# Side-chain preferences of a minibinder against a PepSY domain-containing protein

The target was a bacterial PepSY domain-containing protein, possibly a single domain of it.

Target sequence: MDEVRTELAAKTLAKVFAVAEFGVTESAITIINTMPVTGAIIAKHSYSIELSVMHNNGTWKSHQLAVDVKSGNVTLIY

Starting minibinder, 81 residues: QNSLSSKFGGLFTVNIDDEAFAALIRNFLGEKDAEAIINGPKKEIKKIRKKLEKKFKSKSGSKYIIVLENVFQSQLDKLLA

Here is the predicted structure of the unmutated complex.
């Protein structure tokens, strides 16, 4: 239950990041995969999120984001 | 139409529901503030604005942070209307 809410937060931050950094609307964004970052000592605040963005030229591009839901930090991996 | 929701607001607007906003608040501030978003009086929701301002005070003014803050303010304005 708490994991579902934390995942929702991560997806939400990923969408905000994509809207802001790629200059697209929400409808142009598709979340492809959401995975918690696994590690024996890492608190479950971090997610690896793959999303696809429809750019203005009609091309879909996939991106990988690292999201820390506690800090709100989002990093574009590629 | 250059005036959608503001000069550039249409390009940087993300509509979220109360559950998504509460999930963000839970992770940023804590469970008590998240409960206030869902079911709390307006007095408690008003306090959340100040707490968020403090949390993000030192963060850079990147496009992402600017849009994120706009999403927070828009959602809080809706809840307090």

The target's site centred on a hydrophobic helical surface formed by Ala9, Leu13, Val16, Phe17 and Ala20, bordered by charged residues and the segment from Val69 to Val74. The binder covered it mainly with helices 1 and 4.

All structures and binding effects were computed, not measured. Each mutant was compared with the working design, the best binder obtained up to that point.

## The helical face and its borders

The first mutant, N27D+V67M, changed binder Asn27, which lay against target Val69, and binder Val67, which covered target Val16 and Ala20. Predicted binding was essentially unchanged, and the starting design was kept. Both replacements preserved those contacts, and methionine also reached target Val19 without evident benefit.

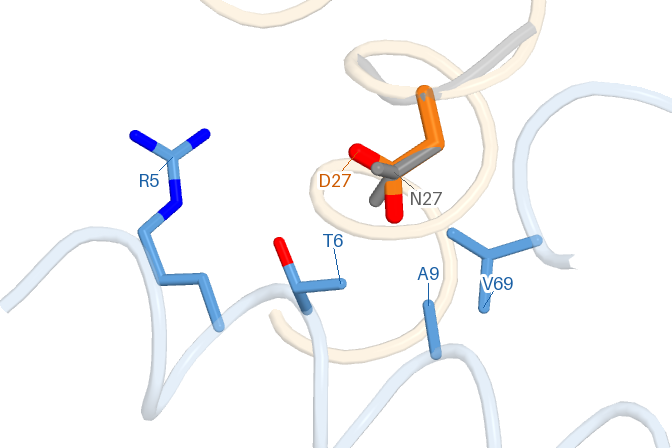
N27D beside target Arg5, Thr6, Ala9 and Val69, with the old side chain gray, the new one orange and target residues blue. Dashes in these pictures mark polar contacts in a single prediction; the discussion ignores those that don't recur across predictions.

In E19Y+F28M+E31K, binder Glu19 had grazed target Leu8, binder Phe28 had rested on target Leu13 and Gly72, and binder Glu31 had paired with target Arg5. Predicted affinity stayed about level, and the mutations were not adopted. Tyrosine and methionine made only glancing contacts, and lysine no stable ones, suggesting that the salt bridge was dispensable.

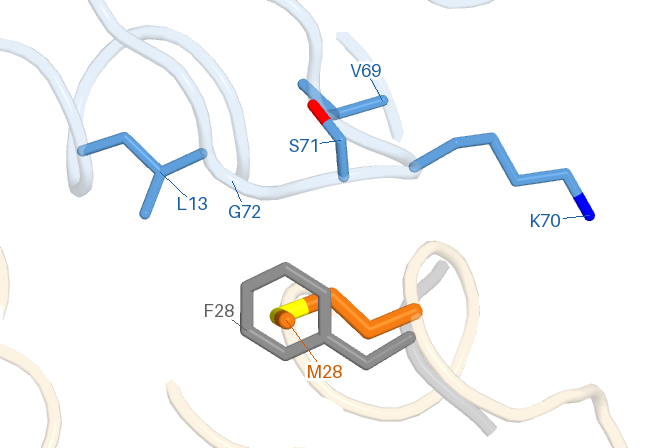
F28M near target Leu13 and Val69 to Gly72.

N15G+L24F+Y64N altered binder Asn15, whose backbone bonded to target Glu26, and binder Leu24, seated on target Ala9, Thr12 and Leu13. It also replaced binder Tyr64, which covered target Val16, Phe17 and Val74 and hydrogen-bonded to Glu21 and Gly72. Predicted binding was far weaker. The binder could not be placed reliably, plausibly because its central hydrophobic packing was disrupted.

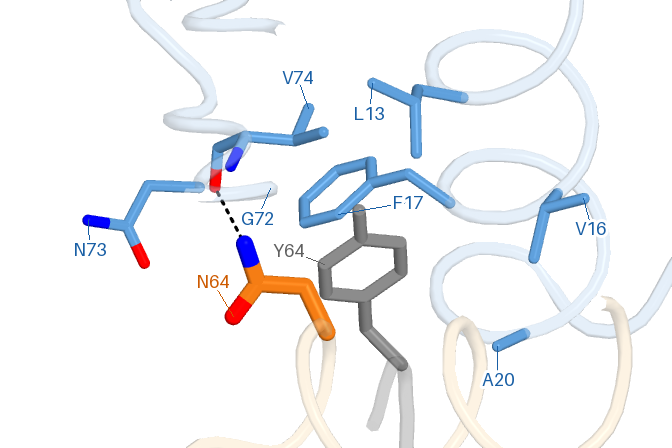
Y64N among target Val16, Phe17, Gly72 and Val74.

A20E+I38L+K63R involved binder Ala20, next to target Leu8, binder Ile38, which had no lasting contact, and binder Lys63, against target Ala20. The modelled interface improved, and this became the working design. The contacts were unchanged and did not explain the gain, although later models of this design showed binder Glu20 in a salt bridge with target Lys15.

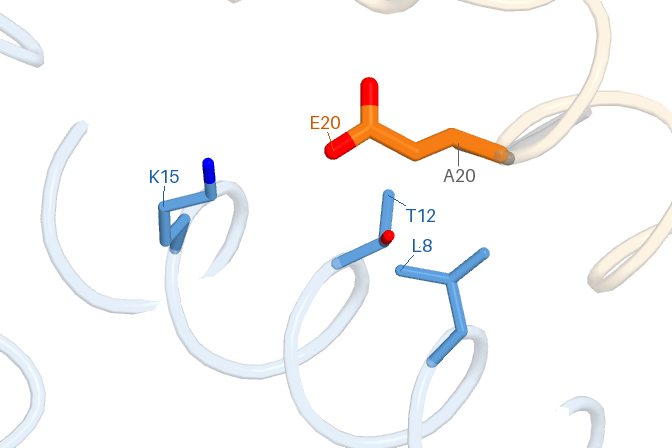
A20E with target Leu8, Thr12 and Lys15.

## Helix 1 between the target's loop and amino terminus

K7I+F28Y replaced binder Lys7, a loop residue without a stable partner, and Phe28, which touched target Leu13 and Gly72. Predicted affinity fell. Tyrosine kept only the Gly72 contact, and binder Lys55 lost its hydrogen bond to the backbone of target Lys70. Methionine had also given up Leu13 without a net penalty, so disturbance of the target loop by the added hydroxyl seemed the likelier cause.

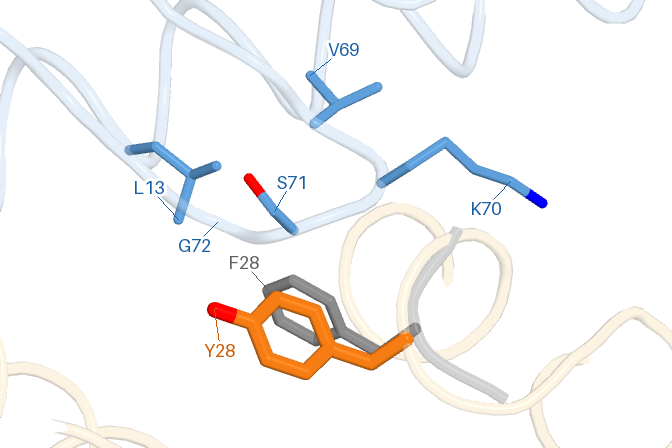
F28Y beside target Leu13, Lys70 and Gly72.

F12I+F28Y+R63K changed binder Phe28 again, together with Phe12, then lying on target Val19, Gly23 and Val24, and binder Arg63, on target Ala20. The mutant was expected to be a weaker binder. Isoleucine only brushed target Val19, lysine retained target Ala20, and the losses seen with tyrosine recurred, so several mutations may have contributed.

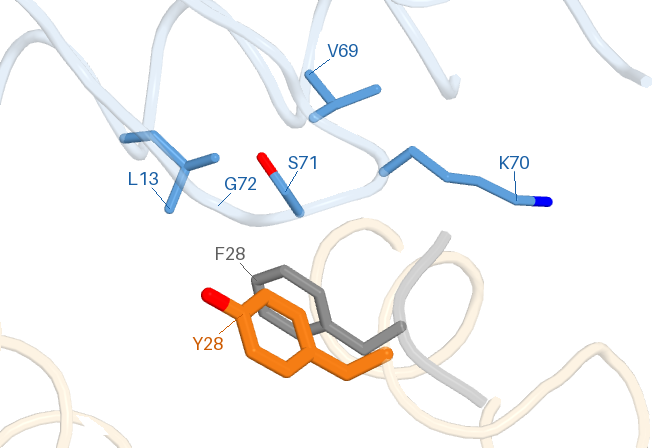
F28Y facing target Leu13 and the Val69 to Gly72 segment.

In S3L+R26L, binder Ser3 had no persistent contact, whereas binder Arg26 formed a salt bridge with target Asp2 and a hydrogen bond to Thr6, close to the like charge of target Arg5. Predicted binding was stronger, and both mutations were carried forward. Leucine at position 26 lay against target Arg5, and binder Asn27 took up hydrogen bonding to target Thr6. Relief of charge repulsion may have outweighed the lost salt bridge.

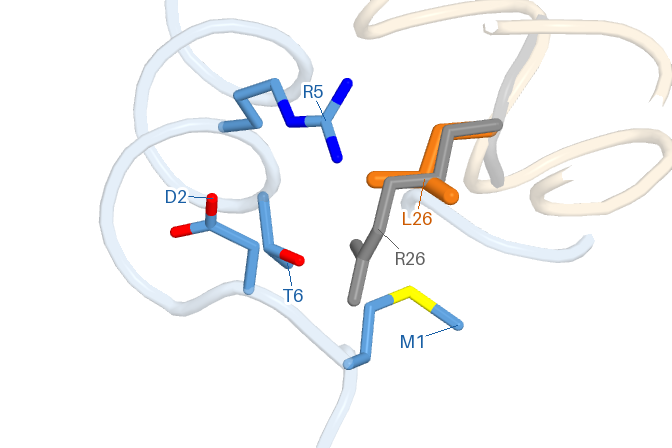
R26L near target Met1, Asp2, Arg5 and Thr6.

N27W+Y64L removed binder Asn27 from target Thr6 and Val69, and binder Tyr64 from its seat around target Phe17. The modelled interface deteriorated sharply. Tryptophan reached further, to target Met1, His45 and Lys70, and leucine retained hydrophobic contact, but the hydrogen bonds at both positions disappeared. Binder Phe28 also left target Leu13, Lys70 and Gly72, perhaps displaced by its bulky neighbour.

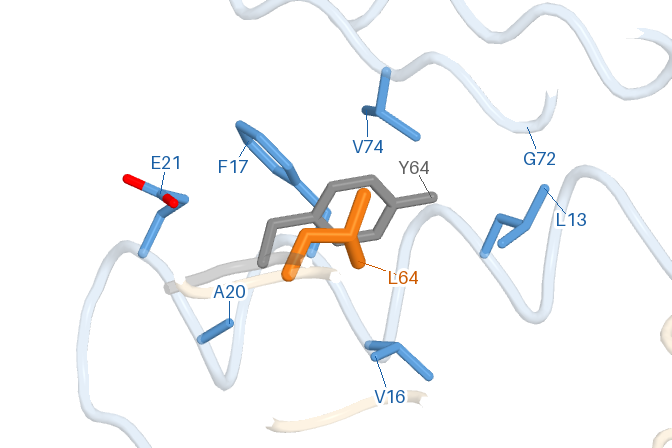
Y64L among target Val16, Phe17, Glu21, Gly72 and Val74.

N27T+F28Y+V71S changed binder Asn27, bonded to target Thr6, binder Phe28, spanning target Leu13 and the loop around Lys70, and binder Val71, which lacked a stable contact. Predicted binding was reduced. Threonine touched only target Val69 and tyrosine only Gly72, while binder Lys55 and Lys59 lost hydrogen bonds to target Lys70 and Asn73. The Lys55 bond had vanished in every F28Y mutant, implicating tyrosine without isolating it.

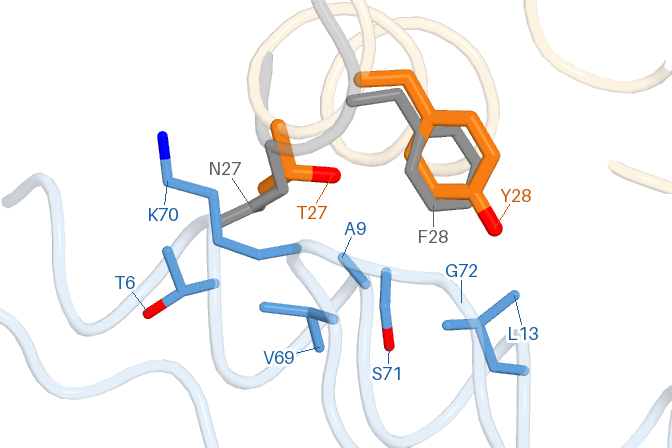
N27T+F28Y with target Thr6, Leu13, Val69 and Gly72.

## The hydrophobic centre

E20W+L68Q replaced binder Glu20, which touched target Leu8 and paired with Lys15, and binder Leu68, which covered target Leu13 and Val16. Predicted affinity fell steeply, and no dependable binding mode emerged. Burying a polar amide among aliphatic groups was a plausible cost, as was exchanging a salt bridge for a bulky ring.

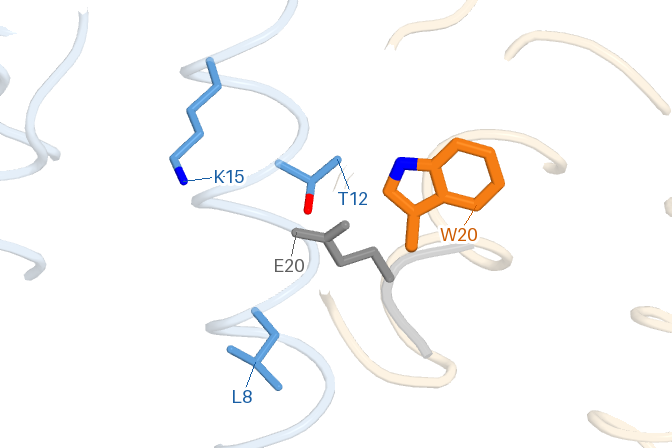
E20W beside target Leu8, Thr12 and Lys15.

In L24H+R63S, the binder's leucine had fitted against target Ala9, Thr12 and Leu13, and its arginine against target Ala20. This was expected to be a much weaker binder. Its placement was too uncertain for contacts to be assigned, but a polar imidazole probably suited the largely nonpolar patch poorly.

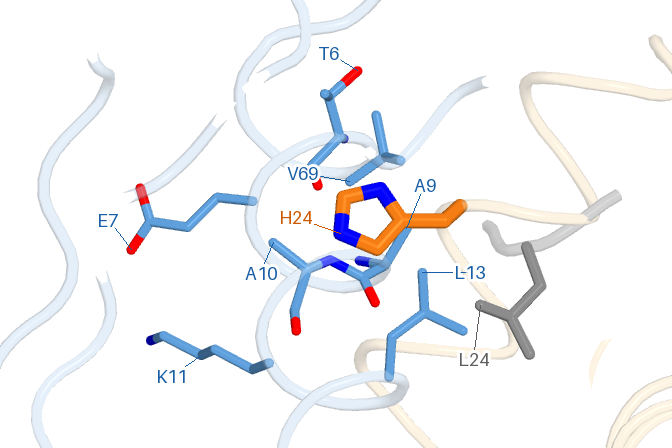
L24H, superposed on the working design's pose, near target Thr6, Ala9, Leu13 and Val69.

L26K+Y64F+V67Q altered binder Leu26, against target Arg5, binder Tyr64, bonded to the backbone of target Gly72, and binder Val67, over target Val16 and Ala20. Predicted binding was weaker. Lysine restored a positive charge beside target Arg5, phenylalanine kept the ring contacts but lacked the hydroxyl for target Gly72, and glutamine brought an amide onto a nonpolar surface. Any of these could have been responsible.

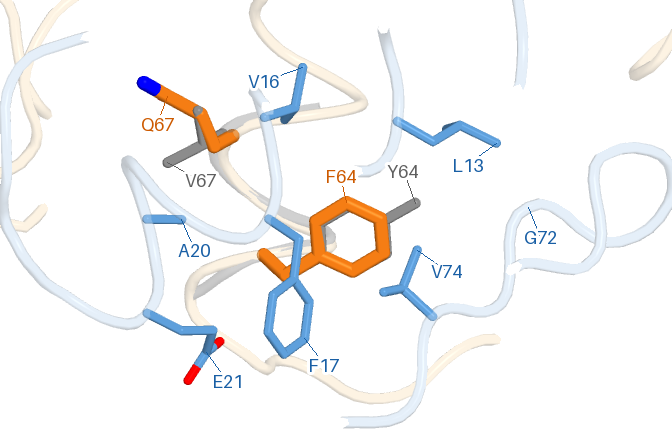
Y64F+V67Q with target Val16, Phe17, Ala20 and Gly72.

N27Q+V67N lengthened the binder amide that met target Thr6 and Val69 and replaced the valine over target Val16 and Ala20. The modelled interface deteriorated. Glutamine preserved the contacts at position 27, whereas the new asparagine lost target Val16. Since methionine had been tolerated, position 67 appeared to prefer a hydrophobic side chain.

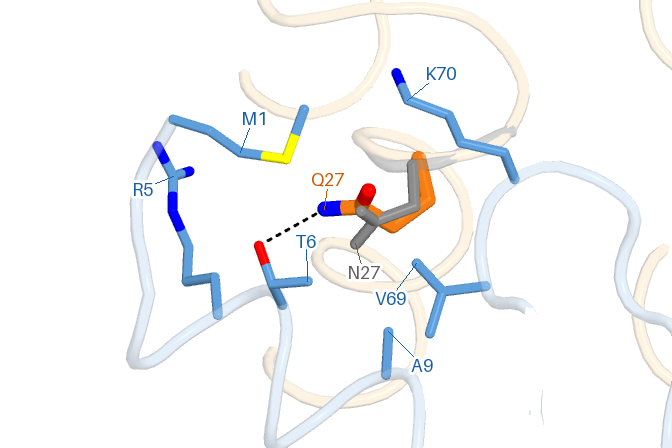
N27Q near target Met1, Thr6, Val69 and Lys70.

L24F+R63D enlarged the binder leucine on target Ala9, Thr12 and Leu13 and reversed the charge beside target Ala20. Predicted binding was greatly reduced. Phenylalanine retained only Leu13, which binder Phe28 no longer reached, and aspartate scarcely met the target. The ring probably fitted poorly, and the carboxylate may have been repelled by target Glu21.

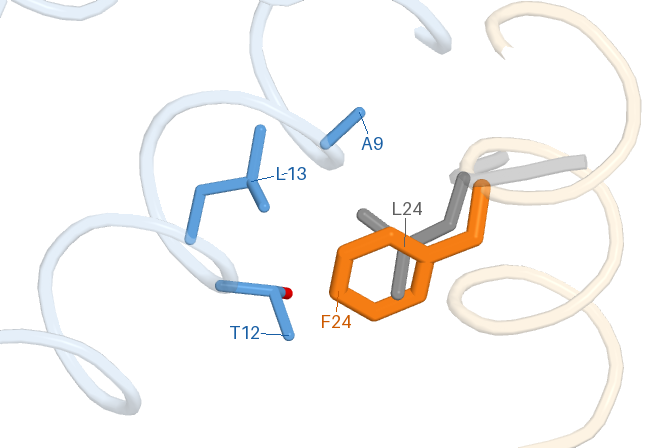
L24F against target Ala9, Thr12 and Leu13.

## The polar rim

E20D+L26N+R63E changed binder Glu20, paired with target Lys15, binder Leu26, on target Arg5, and binder Arg63, on target Ala20. Predicted affinity fell markedly. The shorter aspartate lost the salt bridge, asparagine found no stable partner, glutamate only skimmed target Ala20, and binder Asn27 separated from target Thr6. Lost reach and an acid near target Glu21 were both plausible causes.

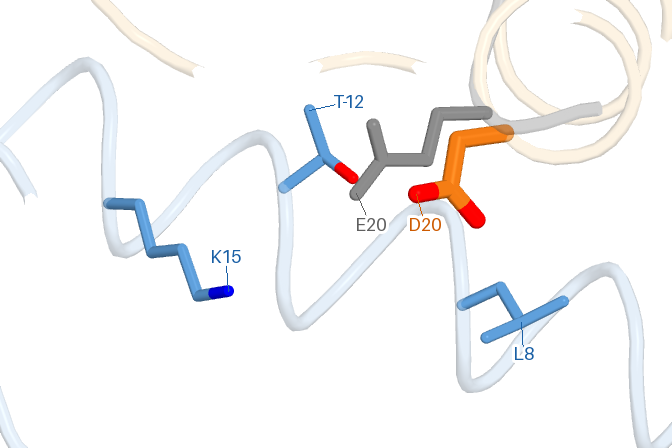
E20D with target Leu8, Thr12 and Lys15.

N15D+N27T replaced binder Asn15, whose backbone bonded to target Glu26, and binder Asn27, which bonded to target Thr6 and touched Val69. Predicted binding was improved, and both mutations were kept. Aspartate preserved the backbone bond, while threonine lay against target Met1, Thr6 and Val69 and hydrogen-bonded to the Val69 backbone instead of Thr6. That bond, absent when N27T accompanied F28Y+V71S, may have supplied the gain, although a contribution from N15D could not be excluded.

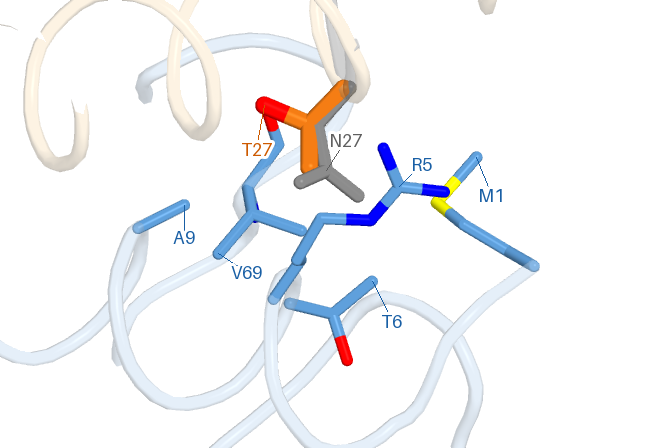
N27T beside target Met1, Arg5, Thr6, Ala9 and Val69.

## The interface as a whole

This last mutant was the best design overall. It carried S3L+N15D+A20E+R26L+N27T+I38L+K63R and was expected to be a far stronger binder than the starting design, with a confidently modelled interface.

Final sequence: QNLLSSKFGGLFTVDIDDEEFAALILTFLGEKDAEAILNGPKKEIKKIRKKLEKKFKSKSGSRYIIVLENVFQSQLDKLLA

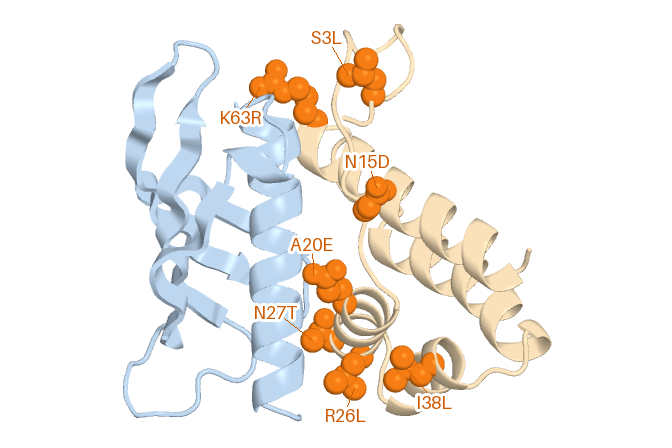
The final complex, with the target pale blue, the binder pale orange and side chains differing from the start as orange spheres.

The predictions favored a hydrophobic centre in which binder Leu24, Val67 and Leu68 covered the target helix from Ala9 to Ala20. Beside it, they favored phenylalanine at binder position 28 and tyrosine at 64, whose hydroxyl could bond to the backbone of target Gly72. Binder Phe12 and Val14 extended the packing, and binder Lys55 and Lys59 hydrogen-bonded to target Lys70, Ser71 and Asn73.

At the rim, the favored binder had glutamate at 20 to reach target Lys15, leucine at 26 beside target Arg5, threonine at 27 against target Val69, and arginine at 63, which in the final model paired with target Glu21 and bonded to the backbone of target Ala20.

Because mutations were always combined, individual preferences remained inferences. The predictions nonetheless argued against rings at binder position 24, tryptophan at 27, tyrosine at 28, replacement of Tyr64, polar residues at 67 or 68, positive charge at 26 and negative charge at 63.